Target, a 4a-hydroxytetrahydrobiopterin dehydratase from Bacillales: MEDVKVQAEKMDGWSVENEVVIRKFKFVKYLDGISFAEKIGTYAESVQHHPFISIDYTTVTVSWTTHSKNALTEKDIAAAKACNNLYRLFN

Starting design, a 68-residue minibinder: MTIETRRDGRTLRVRVDGVPQRPVPISAESARFRPRFRAEVRRGYLYLFARDPDDDDPDVPILVLRLQ

Backbone model:
């Protein structure tokens, strides 16, 4: 199994900062950003692992970390990839 | 269990055993989207996966819906 930090560094659009993976998602319509955030929320509930989400007009910033470990885990990698997959329905 | 997906203009419509789920808006890029998913249900959630994913992680869903 590849190291989590190495996997995090390979993910399209995500940056790694202090054991957190962060990506900004851009939208044309404000309500698409809201819908995107809602669907990320549904994923988070289904796996019981939750992100930080910030919405600034048509830019949605999402970050993942595993607070109980103060580190990145495979959960963060899977979640970040799920965000990328979801974004393809909007872009 | 029967899962049906259908594109209706700029909306993805999903039915589970004939029951319509909350409609999902699709962007203009997704206008060429073909709704051919692999689907799984886990603990009241419907997971939709790509049939032919671009990467090698088949366990990462495209969309998760809470079943109605």
């Amino acid at each position: 199994m590849e190291d989590v930090k190495v996997q995090a560094e390979k993910m399209d659009g995500w940056s790694v900062e202090n054991e957190v993976v962060i990506r900004k998602f851009k939208f044309v319509k404000y309500l698409d950003g809201i819908s995107f955030a809602e669907k990320i929320g549904t994923y988070a509930e289904s796996v019981q692992h939750h992100p930080f989400i910030s919405i600034d007009y048509t830019t949605v910033t999402v970050s993942w970390t595993t607070h109980s470990k103060n580190a990145l885990t495979e959960k963060d990698i899977a979640a970040a990839k799920a965000c990328n997959n979801l974004y393809r329905l909007f872009n | 269990m029967t899962i049906e997906t259908r594109r209706d203009g700029r909306t993805l419509r999903v039915r589970v055993d004939g029951v319509p789920q909350r409609p999902v808006p699709i962007s203009a890029e997704s206008a060429r989207f073909r709704p051919r998913f692999r689907a799984e249900v886990r603990r009241g959630y419907l997971y939709l996966f790509a049939r032919d994913p671009d990467d090698d992680d088949p366990d990462v869903p495209i969309l998760v819906l809470r079943l109605q």

The site lay along two helical stretches of the target, E38 to V47 and A78 to F90, with the loop residue N91 just beyond. In the starting design, the binder's fourth strand rested on the first stretch, and its fifth strand and the preceding loop reached both. Another binder loop and the helix after it met the target around L89. All structures were modelled, and computation rather than experiment decided whether a swap strengthened, weakened or preserved binding.

## Mutant 1: Y45→H, V60→E, P61→W

Binder Y45 lay against target T42, E45 and S46. Binder V60 touched target K81 and A82, binder P61 touched target Y43, and both made backbone hydrogen bonds to target N85. This mutant was predicted to perform far worse than the starting design. It could not be placed reliably on the target, so its contacts were unknown and no single swap could be blamed.

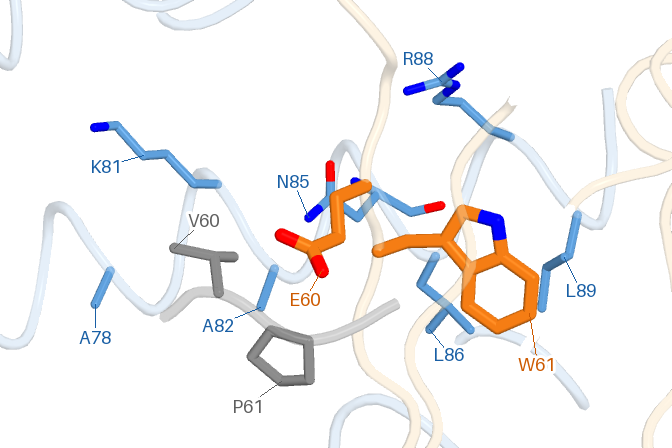
V60→E and P61→W overlaid on the earlier pose near target K81, A82 and N85, with old side chains gray, new ones orange and target residues blue. Each close-up shows one of several predicted models, with close polar atoms joined by dashes; the description keeps to bonds found in a majority of the models.

## Mutant 2: E29→Y

E29, in the binder's helix, only grazed target N91. Predicted binding by the mutant trailed that of the starting design by a wide margin, and no dependable complex emerged. The swap traded a charge for a bulky ring, but so faint an original contact did not explain the loss.

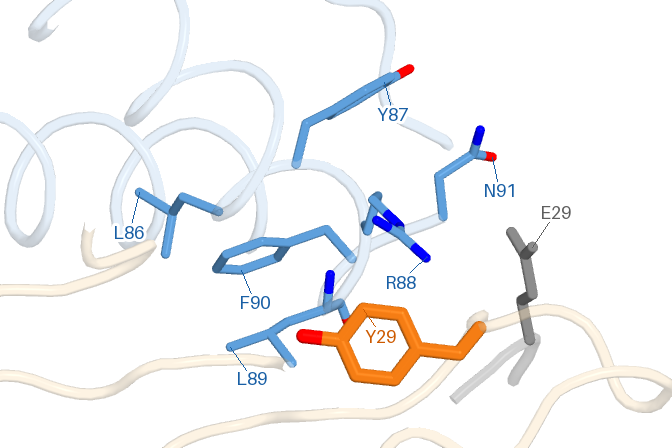
E29→Y overlaid on the earlier pose, beside target L89, F90 and N91.

## Mutant 3: S27→E, E29→K, D54→N

Binder S27 sat against target F90 and N91 and hydrogen-bonded to the target backbone at L89 and N91. Binder E29 brushed target N91, while binder D54 had no lasting partner. Computed binding strength seemed far lower than for the starting design, and the pose was uncertain. Glutamate may have been too large where the two backbones met, although position 29 had already proved sensitive alone.

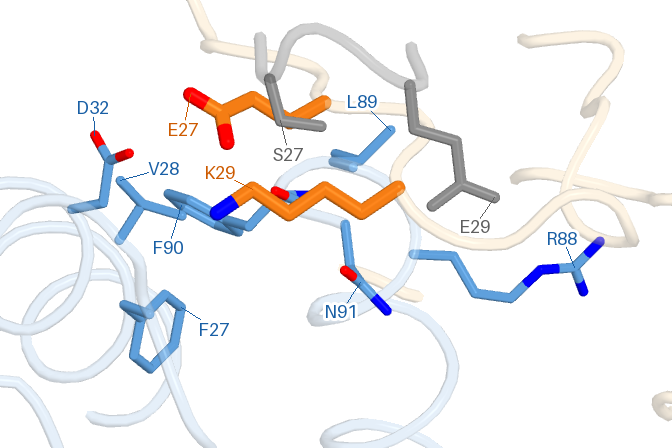
S27→E and E29→K overlaid on the earlier pose, with target D32, L89, F90 and N91.

## Mutant 4: Y47→L, L63→E, L65→T

Binder Y47 touched and hydrogen-bonded to target S46. On the binder's fifth strand, L63 rested on target K39 and L89, and L65 skimmed target T42. For predicted binding, the combination was highly detrimental. No trustworthy pose resulted. Losing the tyrosine hydroxyl or putting a charge beside a target leucine could each have been costly, but the effects were not separated.

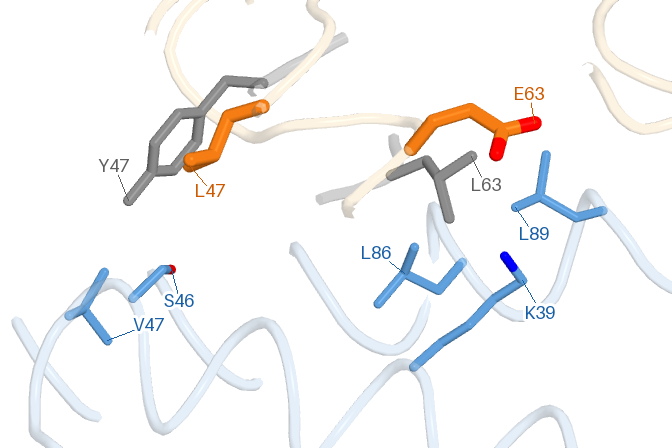
L63→E and Y47→L, with target K39, S46 and L89.

## Mutant 5: Y45→N

This swap replaced only the binder ring that covered target T42, E45 and S46. It left the binder's modelled hold on the target much looser than that of the starting design, with no well-defined placement. Asparagine is short and polar, and probably could not supply the broad surface that tyrosine laid across the helix.

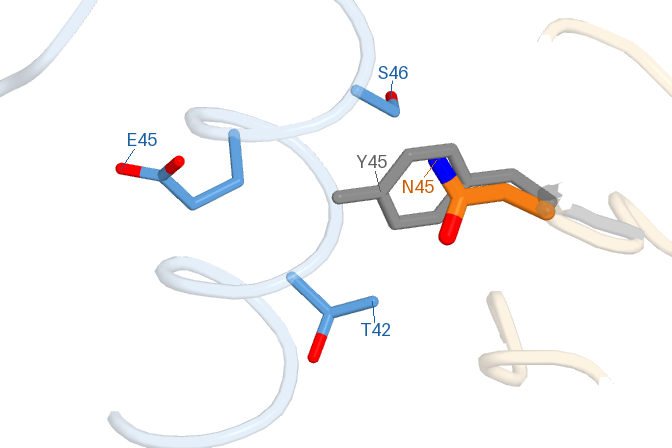
Y45→N overlaid on the earlier pose, facing target T42, E45 and S46.

## Mutant 6: E29→S, D57→A, L65→R

Binder D57 formed a salt bridge with target K81, whereas binder E29 and L65 made only glancing contact with target N91 and T42, respectively. By prediction, the set was likely a major setback. Its position on the target was unresolved. Alanine could not have kept the salt bridge, but either of the other swaps might also have caused the drop.

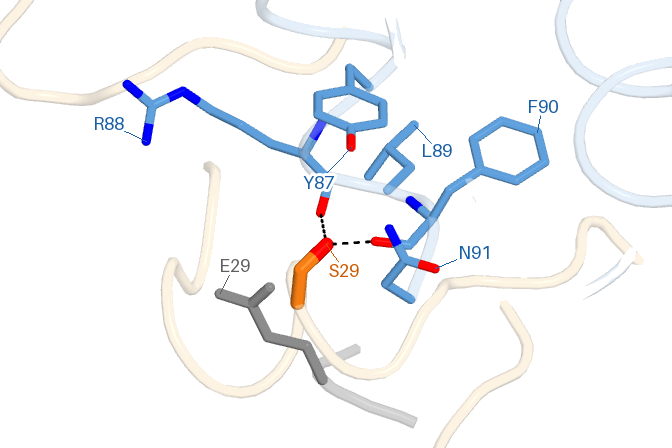
E29→S, with the target segment from Y87 to N91.

## Mutant 7: L65→R

Here binder L65, at the fringe of the interface by target T42, was changed alone. Against the target, the mutant was computed to perform far worse than the starting design, again without a reliable pose. This swap could therefore have accounted for the preceding result. Its slim original contact offered little explanation, though an arginine near target K39 might have met repulsion.

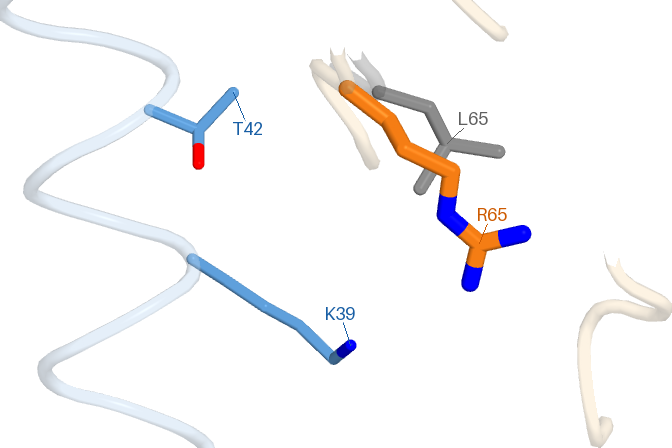
L65→R, with target K39 and T42.

## Mutant 8: P25→R, S27→A, F33→E

Binder P25 grazed target S35, binder S27 lay along target L89 to N91, and binder F33 leaned on target L89. Predicted binding surpassed that of the starting design, so all three swaps were carried forward as the best design so far.

The binder's new R25 formed a salt bridge with target D32, despite the like charge of target K29 nearby, and binder R10 also paired with D32. Binder A27 lost the hydrogen bond to target N91 but kept its packing and the backbone bond to target L89. Binder E33 found no consistent partner. The added charge pairs may have outweighed the lost contacts, though no swap was tested alone.

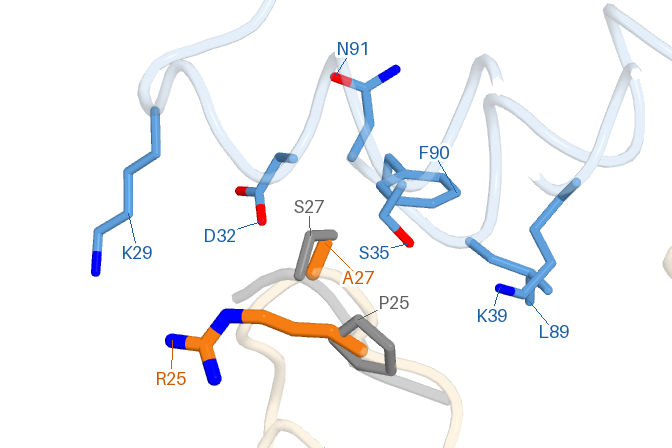
S27→A and P25→R, with target K29, D32 and L89 to N91.

## Mutant 9: R10→D, Y45→Q, Y47→F

Binder R10 now paired with target D32, binder Y45 covered target T42, E45 and S46, and binder Y47 hydrogen-bonded to that same serine. Modelled binding strength seemed far lower than for the best design so far. No credible arrangement was found. Reversing a paired charge, removing a ring and deleting a bonded hydroxyl were all plausible causes.

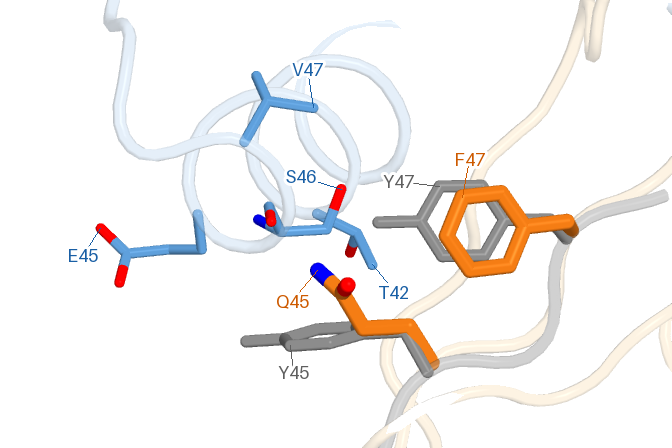
Y45→Q and Y47→F overlaid on the earlier pose, with target T42, E45, S46 and V47.

## Mutant 10: Y45→H, I62→V, L65→V

Binder Y45 spanned target T42, E45 and S46, binder I62 nestled against target N85 and L89, and binder L65 lightly touched target K39 and T42. These swaps were predicted to be strongly detrimental to binding, and the mutant had no secure pose. Each shortened a side chain, so the strands may have lost too much packing surface.

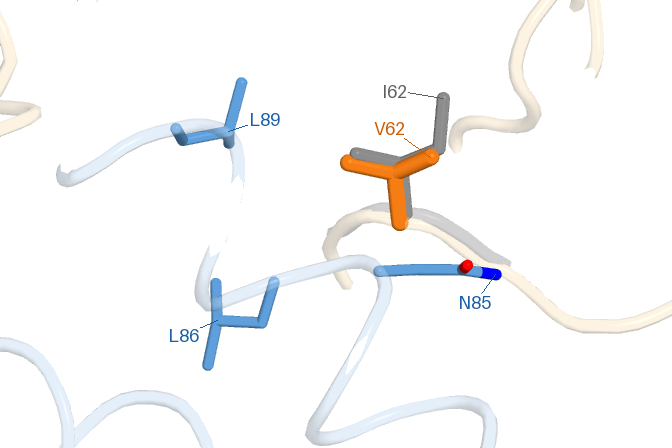
I62→V, with target N85, L86 and L89.

## Mutant 11: Y45→T

The binder tyrosine over target T42, E45 and S46 was again the only residue changed. The swap left the predicted hold much looser than in the best design so far, and the new contacts could not be established. Threonine generally suits a strand, so the loss pointed to the missing aromatic side chain more than to a disturbed backbone.

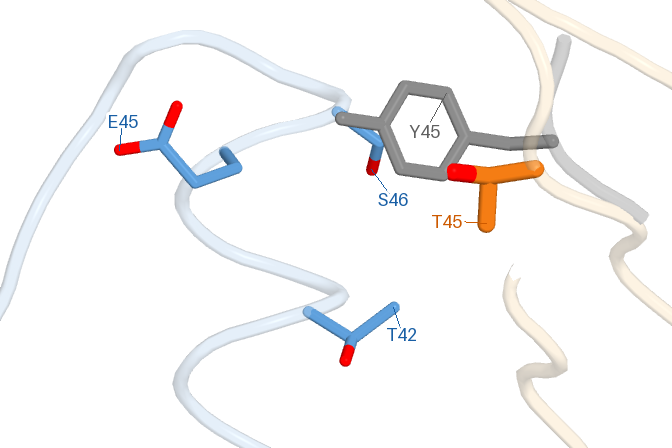
Y45→T, with target T42, E45 and S46.

## Mutant 12: R22→K, I26→V, Y47→R

Binder R22 made a salt bridge with target E38, close to the like-charged target K39. Binder I26 rested on target L89, and binder Y47 on target S46. The computed comparison marked this mutant as a likely setback.

The binder shifted on the target. Its K22 and R47 made no persistent contact, its V26 scarcely reached target L89, and its D57 no longer packed against target K81. Several weakened contacts probably added up, although two of the swaps looked conservative.

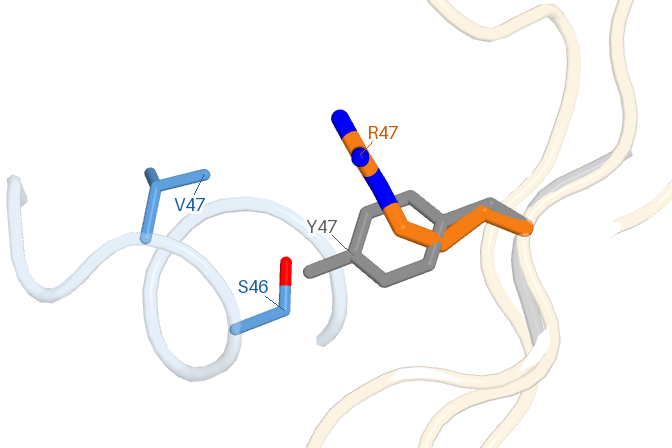
Y47→R, with target S46 and V47.

## Mutant 13: R25→P, S30→L, R51→D

Binder R25, here returned to proline, had paired with target D32 near target K29. Neither S30 nor R51 of the binder held a steady contact in the best design so far. The mutant was predicted to perform far better than that design and replaced it.

Binder L30 lay against target R88 and L89, and binder E33 gained a salt bridge with R88. Binder P25 only brushed target L89, and binder D51 had no regular partner. The binder's R10, V24 and I26 lost their respective contacts with target D32, K39 and L89. A likely reading was that engaging target R88 through both packing and charge more than repaid those losses, but the credit belonged to the three swaps together.

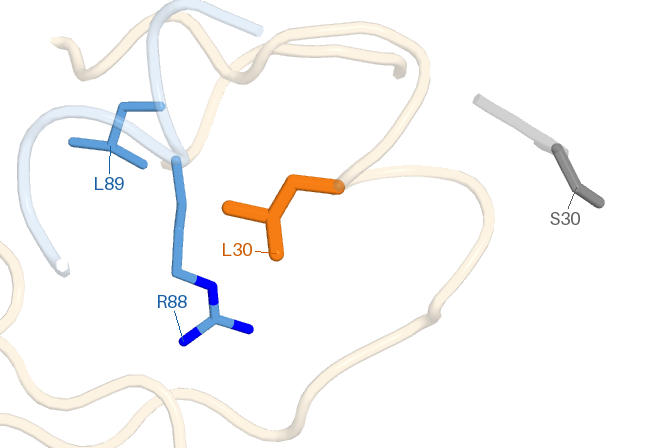
S30→L beside target R88 and L89, with the old binder overlaid on the new pose.

## Mutant 14: A50→L

A50, on the binder's fourth strand, just reached target R88. Predicted binding by the mutant far surpassed that of the best design so far, and the swap was kept. Binder L50 still only grazed target R88, and binder L30 lost its packing against target L89, so the contacts did not explain the gain. Leucine may have steadied the binder itself, since it favors strands more than alanine does and fills more space.

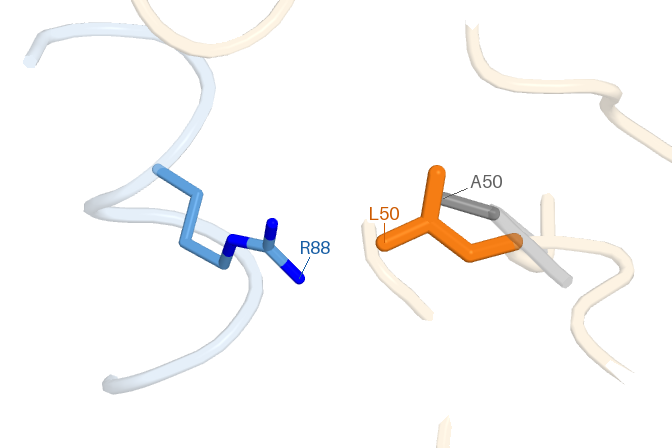
A50→L, with target R88.

## Mutant 15: Y45→V, D57→Y, I62→L

Binder Y45 covered target T42, E45 and S46, binder D57 touched and formed a salt bridge with target K81, and binder I62 met target N85 and L89. Expected binding strength was far lower than for the best design so far.

Binder V45 lost steady touch with the target, and binder Y47 lost its hydrogen bond to target S46. Binder Y57 hydrogen-bonded to target Q7 and lay on target I77 and K81, while binder L62 kept the isoleucine's partners. Elsewhere, binder D55 paired with target K81, and binder L50 and V60 gained packing against target R88 and A78. These additions apparently could not offset the missing ring at position 45, the likeliest cause given the single swaps there.

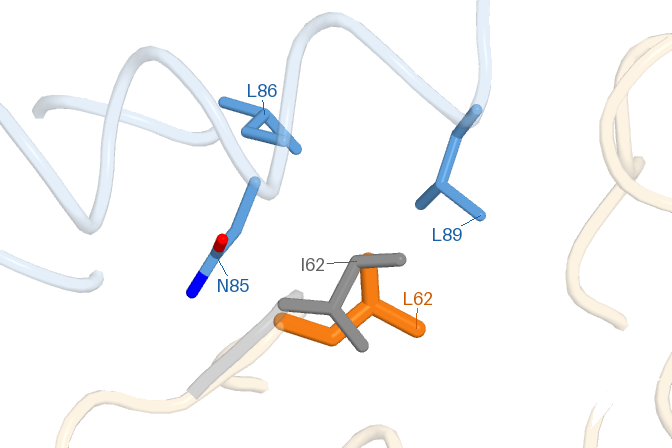
I62→L, with target N85, L86 and L89.

## Mutant 16: P25→W, L50→Y, I62→N

Binder P25 and L50 made marginal contact with target L89 and R88, respectively, and binder I62 sat against target N85 and L89. The swaps left the modelled hold much looser than in the best design so far.

Binder W25 remained marginal, and binder Y50 settled against target R88. Binder N62 touched target N85 and hydrogen-bonded to its backbone, but neither it nor binder V24 now packed against target L89. Uncovering that leucine may have cost more than the new bond returned, although replacing binder L50 could also have mattered.

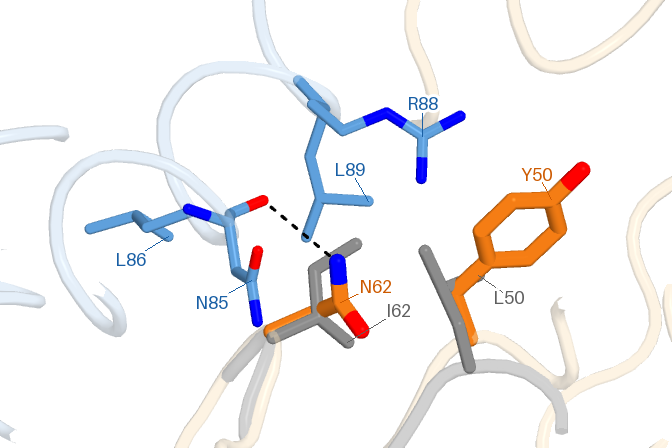
I62→N and L50→Y, with target N85, R88 and L89.

## Mutant 17: L30→V

L30, in the binder's helix, leaned on target R88. According to the prediction, the swap was likely a severe setback. Binder V30 still touched target R88, but binder V24 came away from target L89. That small change hardly explained the size of the drop. Valine is shorter and less suited to a helix, so it may have unsettled the helix and the adjoining loop.

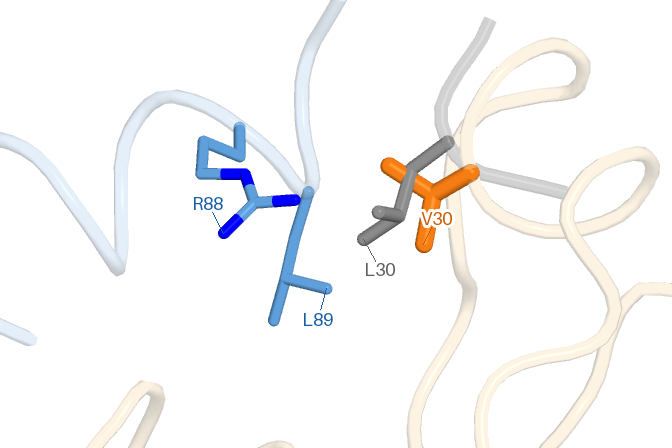
L30→V, with target R88 and L89.

## What the predictions favored

The best design overall was mutant 14, predicted to bind far better than the start. It carried S27→A, S30→L, F33→E, A50→L and R51→D.

Its sequence: MTIETRRDGRTLRVRVDGVPQRPVPIAAELARERPRFRAEVRRGYLYLFLDDPDDDDPDVPILVLRLQ

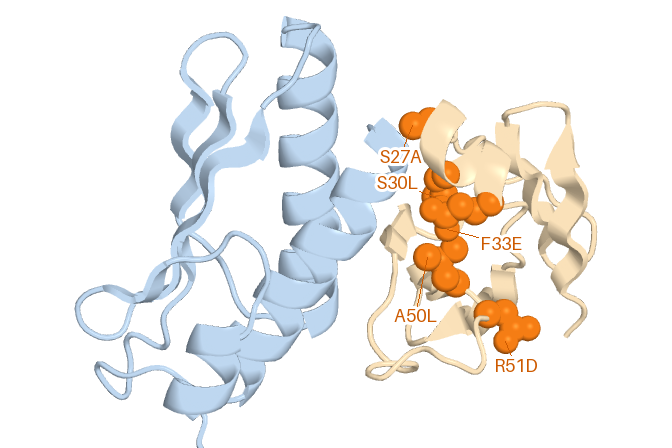
The final complex, with the target pale blue, the binder pale orange and the side chains that differ from the start as orange spheres.

On the target's first helical stretch, the predictions favored tyrosine at binder position 45, spread across target T42, E45 and S46. Every mutant lacking it fared far worse, including two single swaps. The best design also kept binder Y47 hydrogen-bonded to target S46 and binder R22 paired with target E38, though neither was varied alone.

Across the middle, the favored surface was the binder's nonpolar run from V60 to V64, covering target residues including Y43, A82 and L89 and offering backbone hydrogen bonds to target N85. Acidic side chains at binder positions 57 and 33 met target K81 and R88. At the far end, a small residue at binder position 27 accompanied the backbone bond to target L89. Leucine was preferred at both binder positions near target R88, over valine at 30 and over alanine at 50, each shown by a single swap.

The predictions argued against replacing binder Y45, shortening binder L30 to valine, or putting arginine at binder position 65 or tyrosine at 29, however peripheral those last two looked. Polar or charged residues at binder positions 62 and 63 also appeared unfavorable, but that evidence came only from combined swaps.